The target was a bacterial tetratricopeptide repeat protein.

Target sequence: MKKILIPIFVAVLVAGCGGSDQAKNTTDKEFQGVRAEQDYVAKGMEYLAESDIPNAIHSFDMAIKQDPTDVENYIVLGQVYLRLQQYGRAGDTFQAATRVEPRNGELYYLVAMARGLEGEKDIAIESAQKSVELFMAQKDEERFKQSVALLKGLTDSQNAPEQEADAVSETASSMQKTVEEDVQNVP

Starting minibinder sequence: MSPRERERVVRRLVRRFLRFPRNREGATRVYEEVLREEEEEMDEEDREFIRNVYLVLRDLFFPPPQ

Co-folded model of the target and the binder:
Amino acid sequence: MKKILIPIFVAVLVAGCGGSDQAKNTTDKEFQGVRAEQDYVAKGMEYLAESDIPNAIHSFDMAIKQDPTDVENYIVLGQVYLRLQQYGRAGDTFQAATRVEPRNGELYYLVAMARGLEGEKDIAIESAQKSVELFMAQKDEERFKQSVALLKGLTDSQNAPEQEADAVSETASSMQKTVEEDVQNVP
Amino acid sequence: MSPRERERVVRRLVRRFLRFPRNREGATRVYEEVLREEEEEMDEEDREFIRNVYLVLRDLFFPPPQ
Repeated sequence: MKKILIPIFVAVLVAGCGGSDQAKNTTDKEFQGVRAEQDYVAKGMEYLAESDIPNAIHSFDMAIKQDPTDVENYIVLGQVYLRLQQYGRAGDTFQAATRVEPRNGELYYLVAMARGLEGEKDIAIESAQKSVELFMAQKDEERFKQSVALLKGLTDSQNAPEQEADAVSETASSMQKTVEEDVQNVP
Repeated sequence: MSPRERERVVRRLVRRFLRFPRNREGATRVYEEVLREEEEEMDEEDREFIRNVYLVLRDLFFPPPQ
């Protein structure tokens, strides 16, 4: 196959004159007025690199609006909210993603983290339990262990109210950095 | 590379950050992998741009230890 036939980046434009600069292509209008070729996720990342938080958030909101079925967009926005300590908004964003991919254990793990930091312990525990169930069924041992540790941290914090936010934060942070995943598997 | 090609690379980087690394070392490996895949198509300006995006992603998902 002559690789030029379907250049992946050109296929995003969905039509027009292949093999040339797509920036002058009429397919730009077929994005329904949203600049799909600009990619709102990439634009949001540019704004984050410039420390332009309001425009970054706006870009990620537009990414979700443009494609509400891609959970990648929700996860990035939710992570931004976590770093801003807007735990309620982070939880809402991750929770919306669970409705898009209801069997994605990572999303429930993220909901549990955000809700735990927000102080919504019952919801956090419920979401952590769901994450444990999903990763166990998928035989993902590393993420299963991470979800169990998060669940334990959440349930322990029910007995130590003043320390509950700190305990959840430590557990979540520790779990995110505990496992050297098989990233070497991907050369 | 064109701005659209850079956006595609950024999207790929974000996607891999969601799936593979569990720590900052894994994030570095994902970044280096993406750079190798685009090695012949990136000039220095492209590399600097992708590096800046990578650093933001890394700190967003794996903040530095306290």

Nothing was measured: all structures and effects on binding were predicted by a model.

## Trial 1: Val10 and Asp59

Binder valine 10, in helix 1, was changed to leucine, and aspartate 59, in helix 3, to tyrosine. The model could not place the starting design reliably, so neither had known contacts. The predicted effect was neutral, and the starting design remained the parent, the best so far. The mutant's placement was also uncertain.

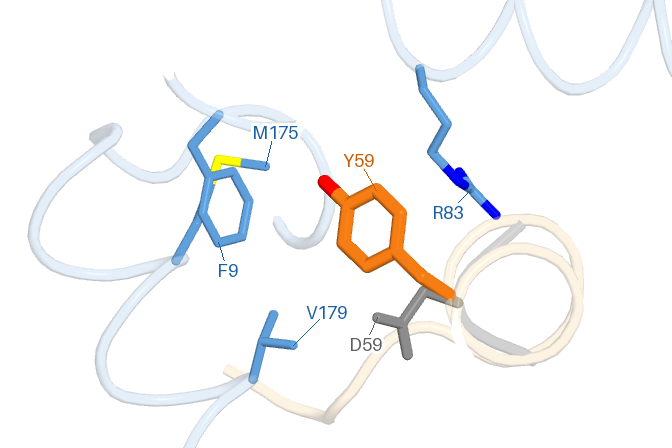
Aspartate 59 to tyrosine with target Phe9, Arg83, Met175 and Val179, showing the old side chain in gray, the new in orange and target residues in blue. Only one of the repeated predictions is pictured each time, with dashes for its possible hydrogen bonds; the text goes by what most predictions agree on, which may be fewer bonds.

## Trial 2: Leu57 and Leu60

In binder helix 3, leucine 57 became valine and leucine 60 became glutamate. Neither leucine had an identifiable partner. Together the mutations had a negative predicted effect and were dropped. Both reduced hydrophobic surface, but with the binding mode still unresolved, neither could be singled out.

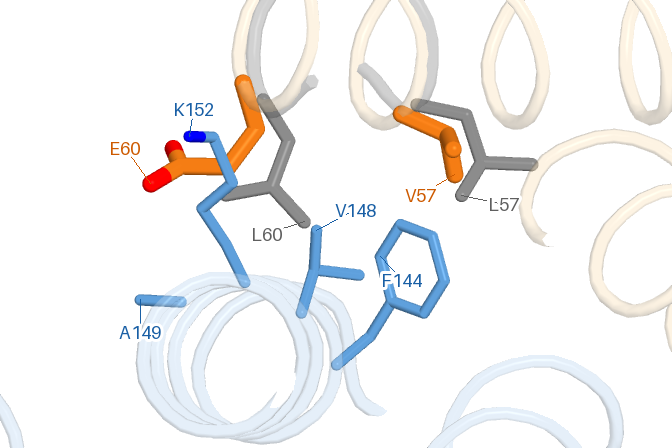
Leucine 57 to valine and leucine 60 to glutamate, with target Phe144, Val148, Ala149 and Lys152.

## Trial 3: Arg22

Arginine 22, a binder loop residue with undetermined contacts, was mutated to alanine. The predicted effect was negative, so arginine stayed. A long, positively charged side chain had been removed, but no dependable complex showed why that mattered.

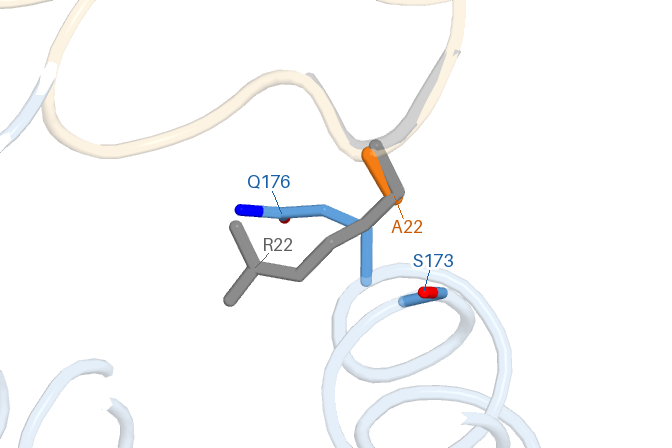
Arginine 22 to alanine, with target Ser173 and Gln176.

## Trial 4: Arg8

In binder helix 1, arginine 8, whose contacts were unknown, became methionine. This made no appreciable difference to predicted binding, and the parent stood. Met8 found no consistent partner on the target, which may explain why trading a charge for a hydrophobic chain mattered little.

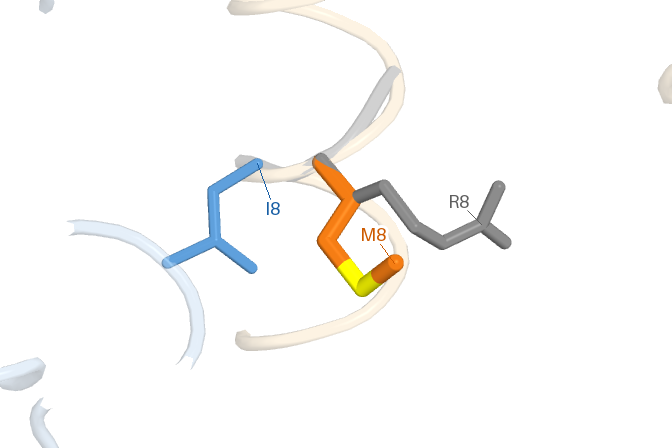
Arginine 8 to methionine, with target Ile8.

## Trial 5: Arg19 and Val53

This trial changed binder arginine 19, in helix 1, and valine 53, in helix 3, each to tyrosine. Neither had established contacts. The pair was set aside after a negative predicted effect. The mutant could not be docked with confidence, leaving the role of each ring unclear.

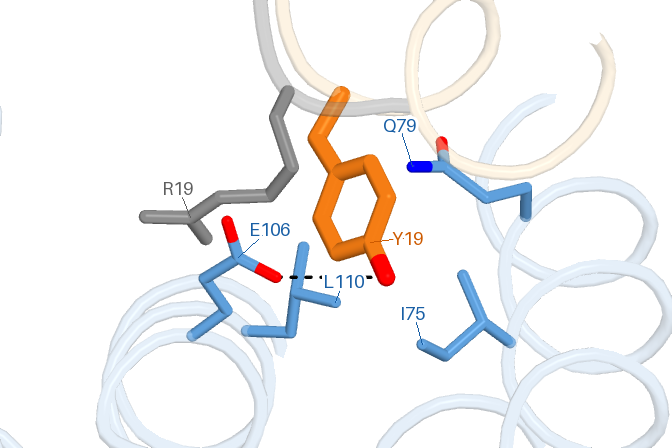
Arginine 19 to tyrosine, with target Ile75, Gln79, Glu106 and Leu110.

## Trial 6: Arg8 and Arg11

Binder helix 1 received mutations of arginine 8 to tyrosine and arginine 11 to tryptophan, both at sites with unknown partners. The effect on predicted binding was negative, and both arginines were retained. Lost charge or added bulk could have been responsible, but the placement was too uncertain to tell.

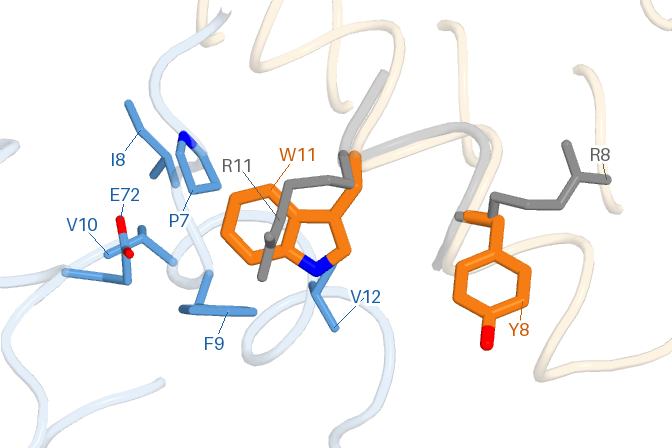
Arginine 8 to tyrosine and arginine 11 to tryptophan, with target Pro7, Ile8, Phe9, Val10, Val12 and Glu72.

## Trial 7: Leu57

Leucine 57 in binder helix 3, still without defined contacts, became isoleucine. The predicted effect was negligible, and the parent was unchanged. The swap preserved size and hydrophobicity, and the binding mode remained unsettled.

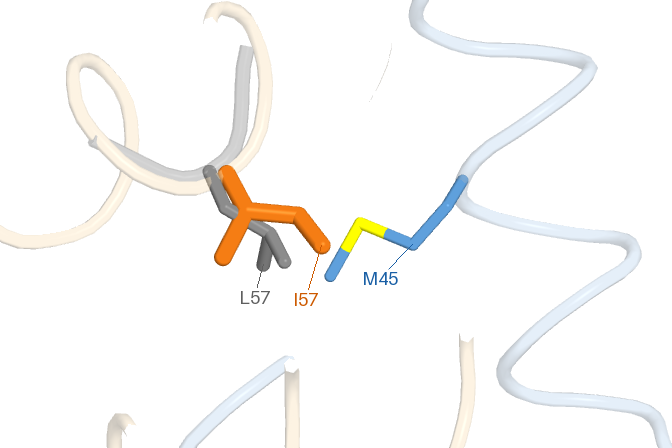
Leucine 57 to isoleucine, with target Met45.

## Trial 8: Phe62

Phenylalanine 62, in the loop after binder helix 3, was mutated to leucine. What the ring touched was unknown. The predicted effect was positive, and this design became the parent. The binder could now be placed on the target, yet Leu62 made no persistent contact, so any benefit was probably indirect.

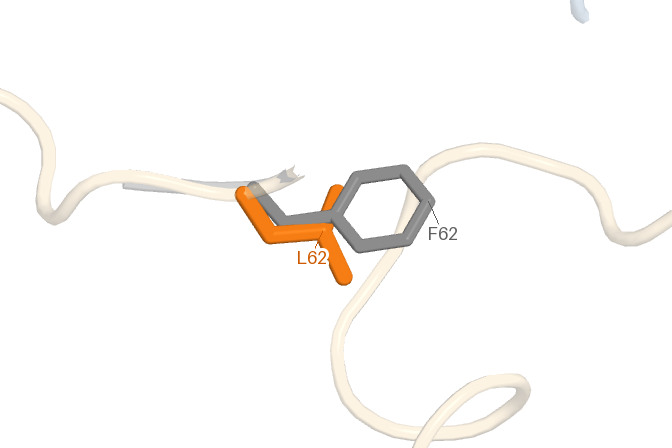
Phenylalanine 62 to leucine, with no target residue close enough to draw.

## Trial 9: Glu7 and Val10

In binder helix 1, glutamate 7 became histidine and valine 10 became isoleucine. Glu7 had rested against target Ala42, and Val10 against Ala42 and Met45. With a positive predicted effect, both mutations entered the parent.

His7 touched target Asp39 and Ala42 and hydrogen-bonded to Glu46, while Ile10 kept valine's partners. As the binder shifted, its Arg15 gained a salt bridge to target Asp70, and its Leu60 backbone a hydrogen bond to target Gln79. Removing a negative charge near acidic residues may have helped, as may a larger hydrophobic group against Met45, but the trial did not separate the two.

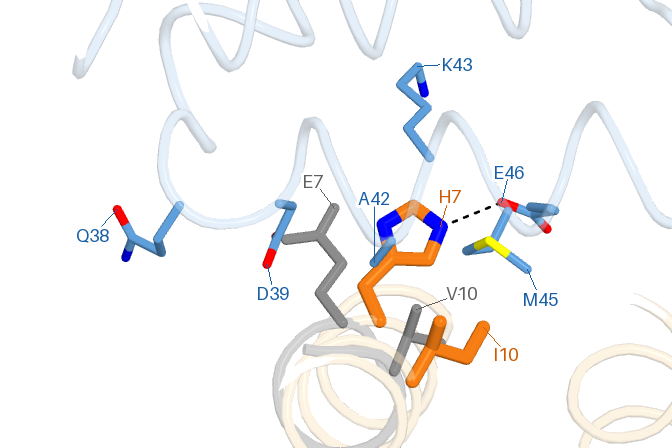
Glutamate 7 to histidine and valine 10 to isoleucine, with target Gln38, Asp39, Ala42, Lys43, Met45 and Glu46.

## Trial 10: Pro64

Proline 64, in the binder's tail and without a regular target partner, became isoleucine. The predicted effect proved negative, and proline was kept.

Ile64 found no stable contact either, but the binder moved. Its Phe61 reached target Val76, while His7 left target Asp39 and Leu60 lost both its backbone hydrogen bond to target Gln79 and its contact with Arg83. Proline's rigidity may have helped position the nearby end of helix 3.

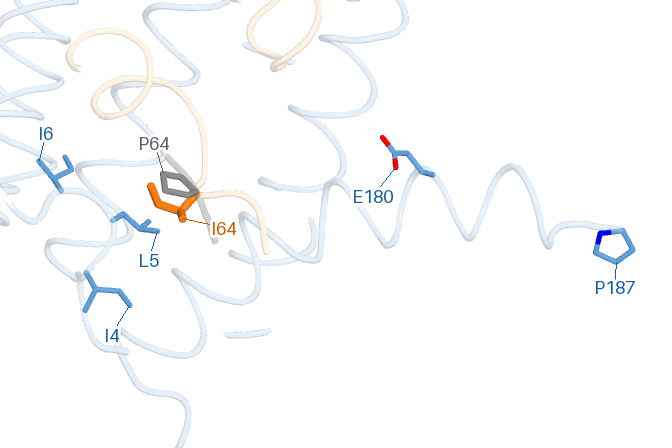
Proline 64 to isoleucine, with target Ile4, Leu5, Ile6, Glu180 and Pro187.

## Trial 11: Asn23 and Glu25

Binder asparagine 23, in a loop, was changed to arginine, and glutamate 25, in helix 2, to phenylalanine. Neither had consistently touched the target. Their combined predicted effect was negative, so the parent stayed.

Arg23 only grazed target Thr178, and Phe25 brushed Asp182. The binder shifted, breaking the hydrogen bond from its Leu60 backbone to target Gln79. Such glancing contacts apparently offered little in return.

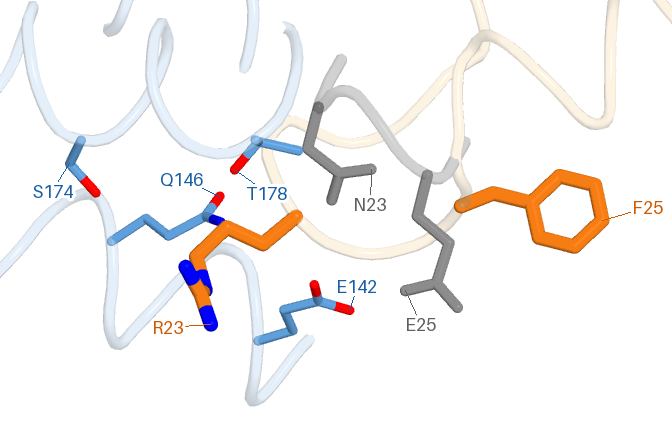
Asparagine 23 to arginine and glutamate 25 to phenylalanine, with target Glu142, Gln146, Ser174 and Thr178.

## Trial 12: Val14

Valine 14, in binder helix 1, was mutated to tryptophan. It had been nestled against target Val41 and Met45. The predicted effect was strongly negative, and the mutation was discarded. The model no longer settled on a binding mode, probably because the large indole ring could not fit where valine had let the helix lie close.

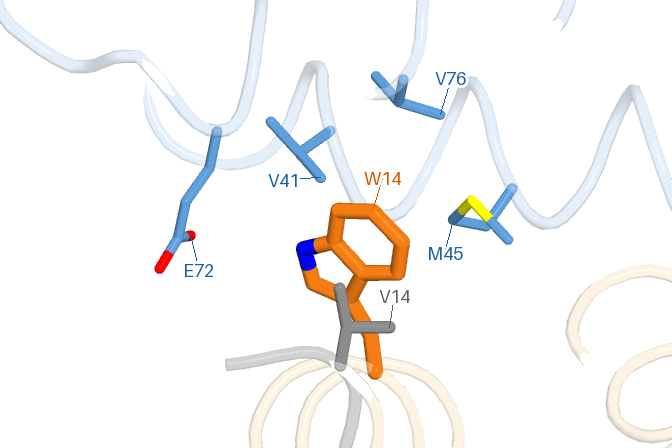
Valine 14 to tryptophan, with target Val41, Met45, Glu72 and Val76.

## Trial 13: Arg58

In binder helix 3, arginine 58, which had no lasting target contact, became leucine. A positive predicted effect made this the new parent. The binder shifted, and Leu58 lay against target Asp182. Aspartate is an unlikely partner for leucine, so that contact explained little, and the repositioning may have mattered more.

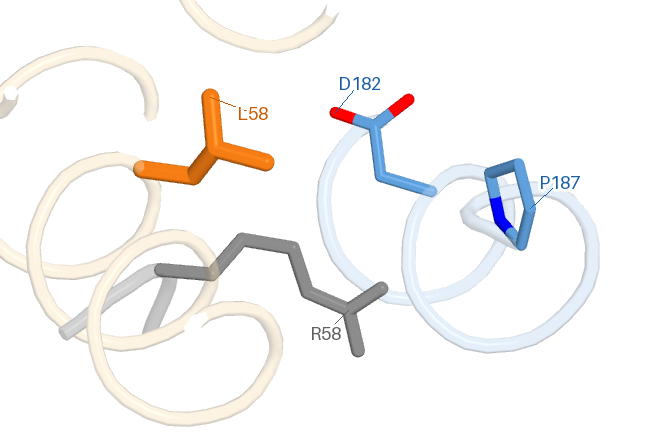
Arginine 58 to leucine, with target Asp182 and Pro187.

## Trial 14: Arg11

Arginine 11 in binder helix 1 was mutated to lysine. It had touched target Val41 and formed salt bridges with Asp70 and Glu72. The predicted effect came out positive, and lysine was carried forward.

Lys11 lay against target Asp70 and Glu72, with a salt bridge to Asp70 only. The binder moved so that its His7 exchanged target Ala42 and Glu46, including the hydrogen bond, for Gln38 and Val41, while its Ile10 also reached Val41. Lysine's smaller tip may have let the helix sit better while still supplying a positive charge to the acidic patch.

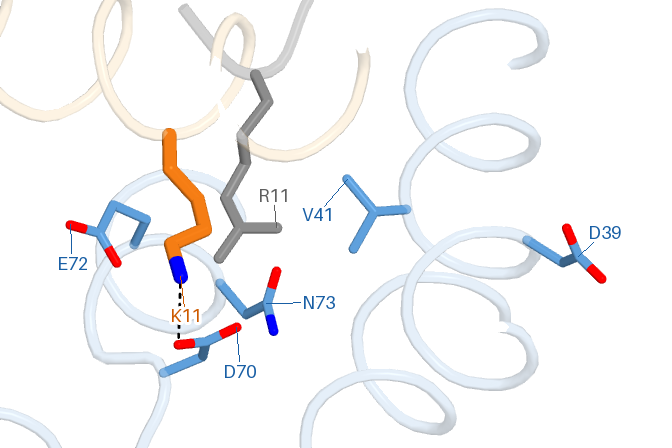
Arginine 11 to lysine, with target Asp39, Val41, Asp70, Glu72 and Asn73.

## Trial 15: Leu18

Binder leucine 18, in helix 1, became isoleucine. It had fitted against target Ile75, Glu106 and Leu110. The model predicted a large negative effect, and leucine stayed.

The binder adopted a different placement, with Ile18 touching target Glu72 and Ile75 but neither Glu106 nor Leu110. Isoleucine branches closer to the backbone, so it probably could not fill the same space despite its equal size.

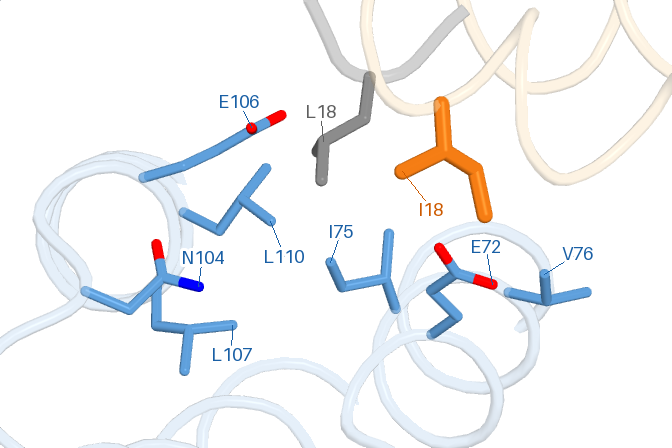
Leucine 18 to isoleucine, with target Glu72, Ile75, Val76, Asn104, Glu106, Leu107 and Leu110.

## Trial 16: Lys11 and Pro65

Binder lysine 11 was returned to arginine, and proline 65, in the tail, became asparagine. Lys11 had contacted target Glu72 and paired with Asp70, whereas Pro65 had no regular partner. The predicted effect was negative, and neither mutation was kept.

In a different binding arrangement, Arg11 retained the salt bridge to target Asp70 but leaned on Asp39 and Val41, and Asn65 skimmed target Thr171. This agreed with the earlier preference for lysine, although losing proline could also have contributed.

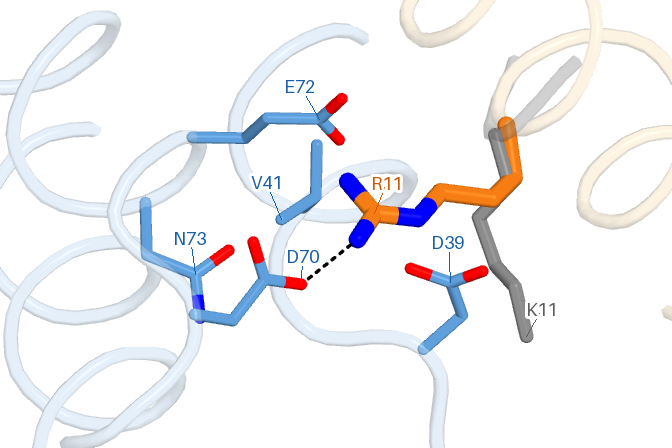
Lysine 11 to arginine, with target Asp39, Val41, Asp70, Glu72 and Asn73.

## What the target favored

The best design came from trial 14 and carried His7, Ile10, Lys11, Leu58 and Leu62. Its predicted binding was far better than the starting design's, and its interface was modelled with confidence.

Final sequence: MSPRERHRVIKRLVRRFLRFPRNREGATRVYEEVLREEEEEMDEEDREFIRNVYLVLLDLFLPPPQ

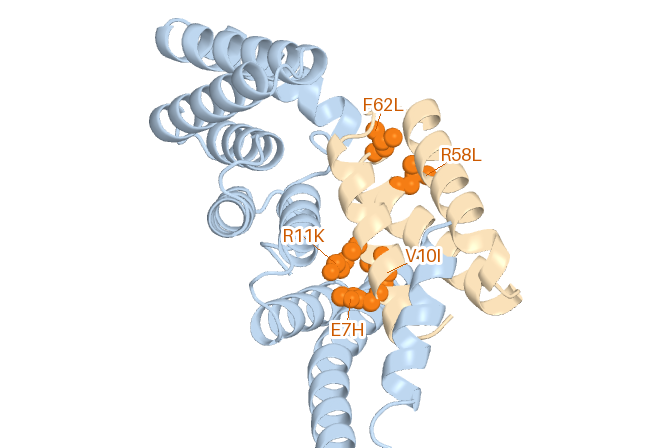
The final complex, with the target pale blue, the binder pale orange and side chains differing from the start as orange spheres.

The predictions favored a binder helix 1 with well-fitted aliphatic side chains: Ile10 against target Val41 and Met45, Val14 against Glu72, Ile75 and Val76, and Leu18 against Ile75, Glu106 and Leu110. Binder His7 adjoined this strip at target Gln38 and Val41. Alongside, positive charges met the target's acidic residues: Lys11 paired with Asp70, Arg15 with Glu72 and Glu101, and Arg19 with Glu106 and Asp140. Arg19 also made a backbone hydrogen bond with target Arg143, though their like charges lay close.

Helix 3 and the tail supplied mostly hydrophobic contacts, none tested by a single mutation. Binder Val56 met target Leu48 and Ala49, Leu60 met Gln79 and Val80, and Phe61 met Gln79. Target Arg83 paired with binder Asp59 and touched Pro63. Leucines at binder positions 58 and 62 were favored despite having no consistent contact in the final complex.

Above all, the predictions argued against a bulky ring at binder position 14 and branching near the backbone at 18. They also favored keeping Arg22 and Pro64, and choosing lysine over arginine at 11.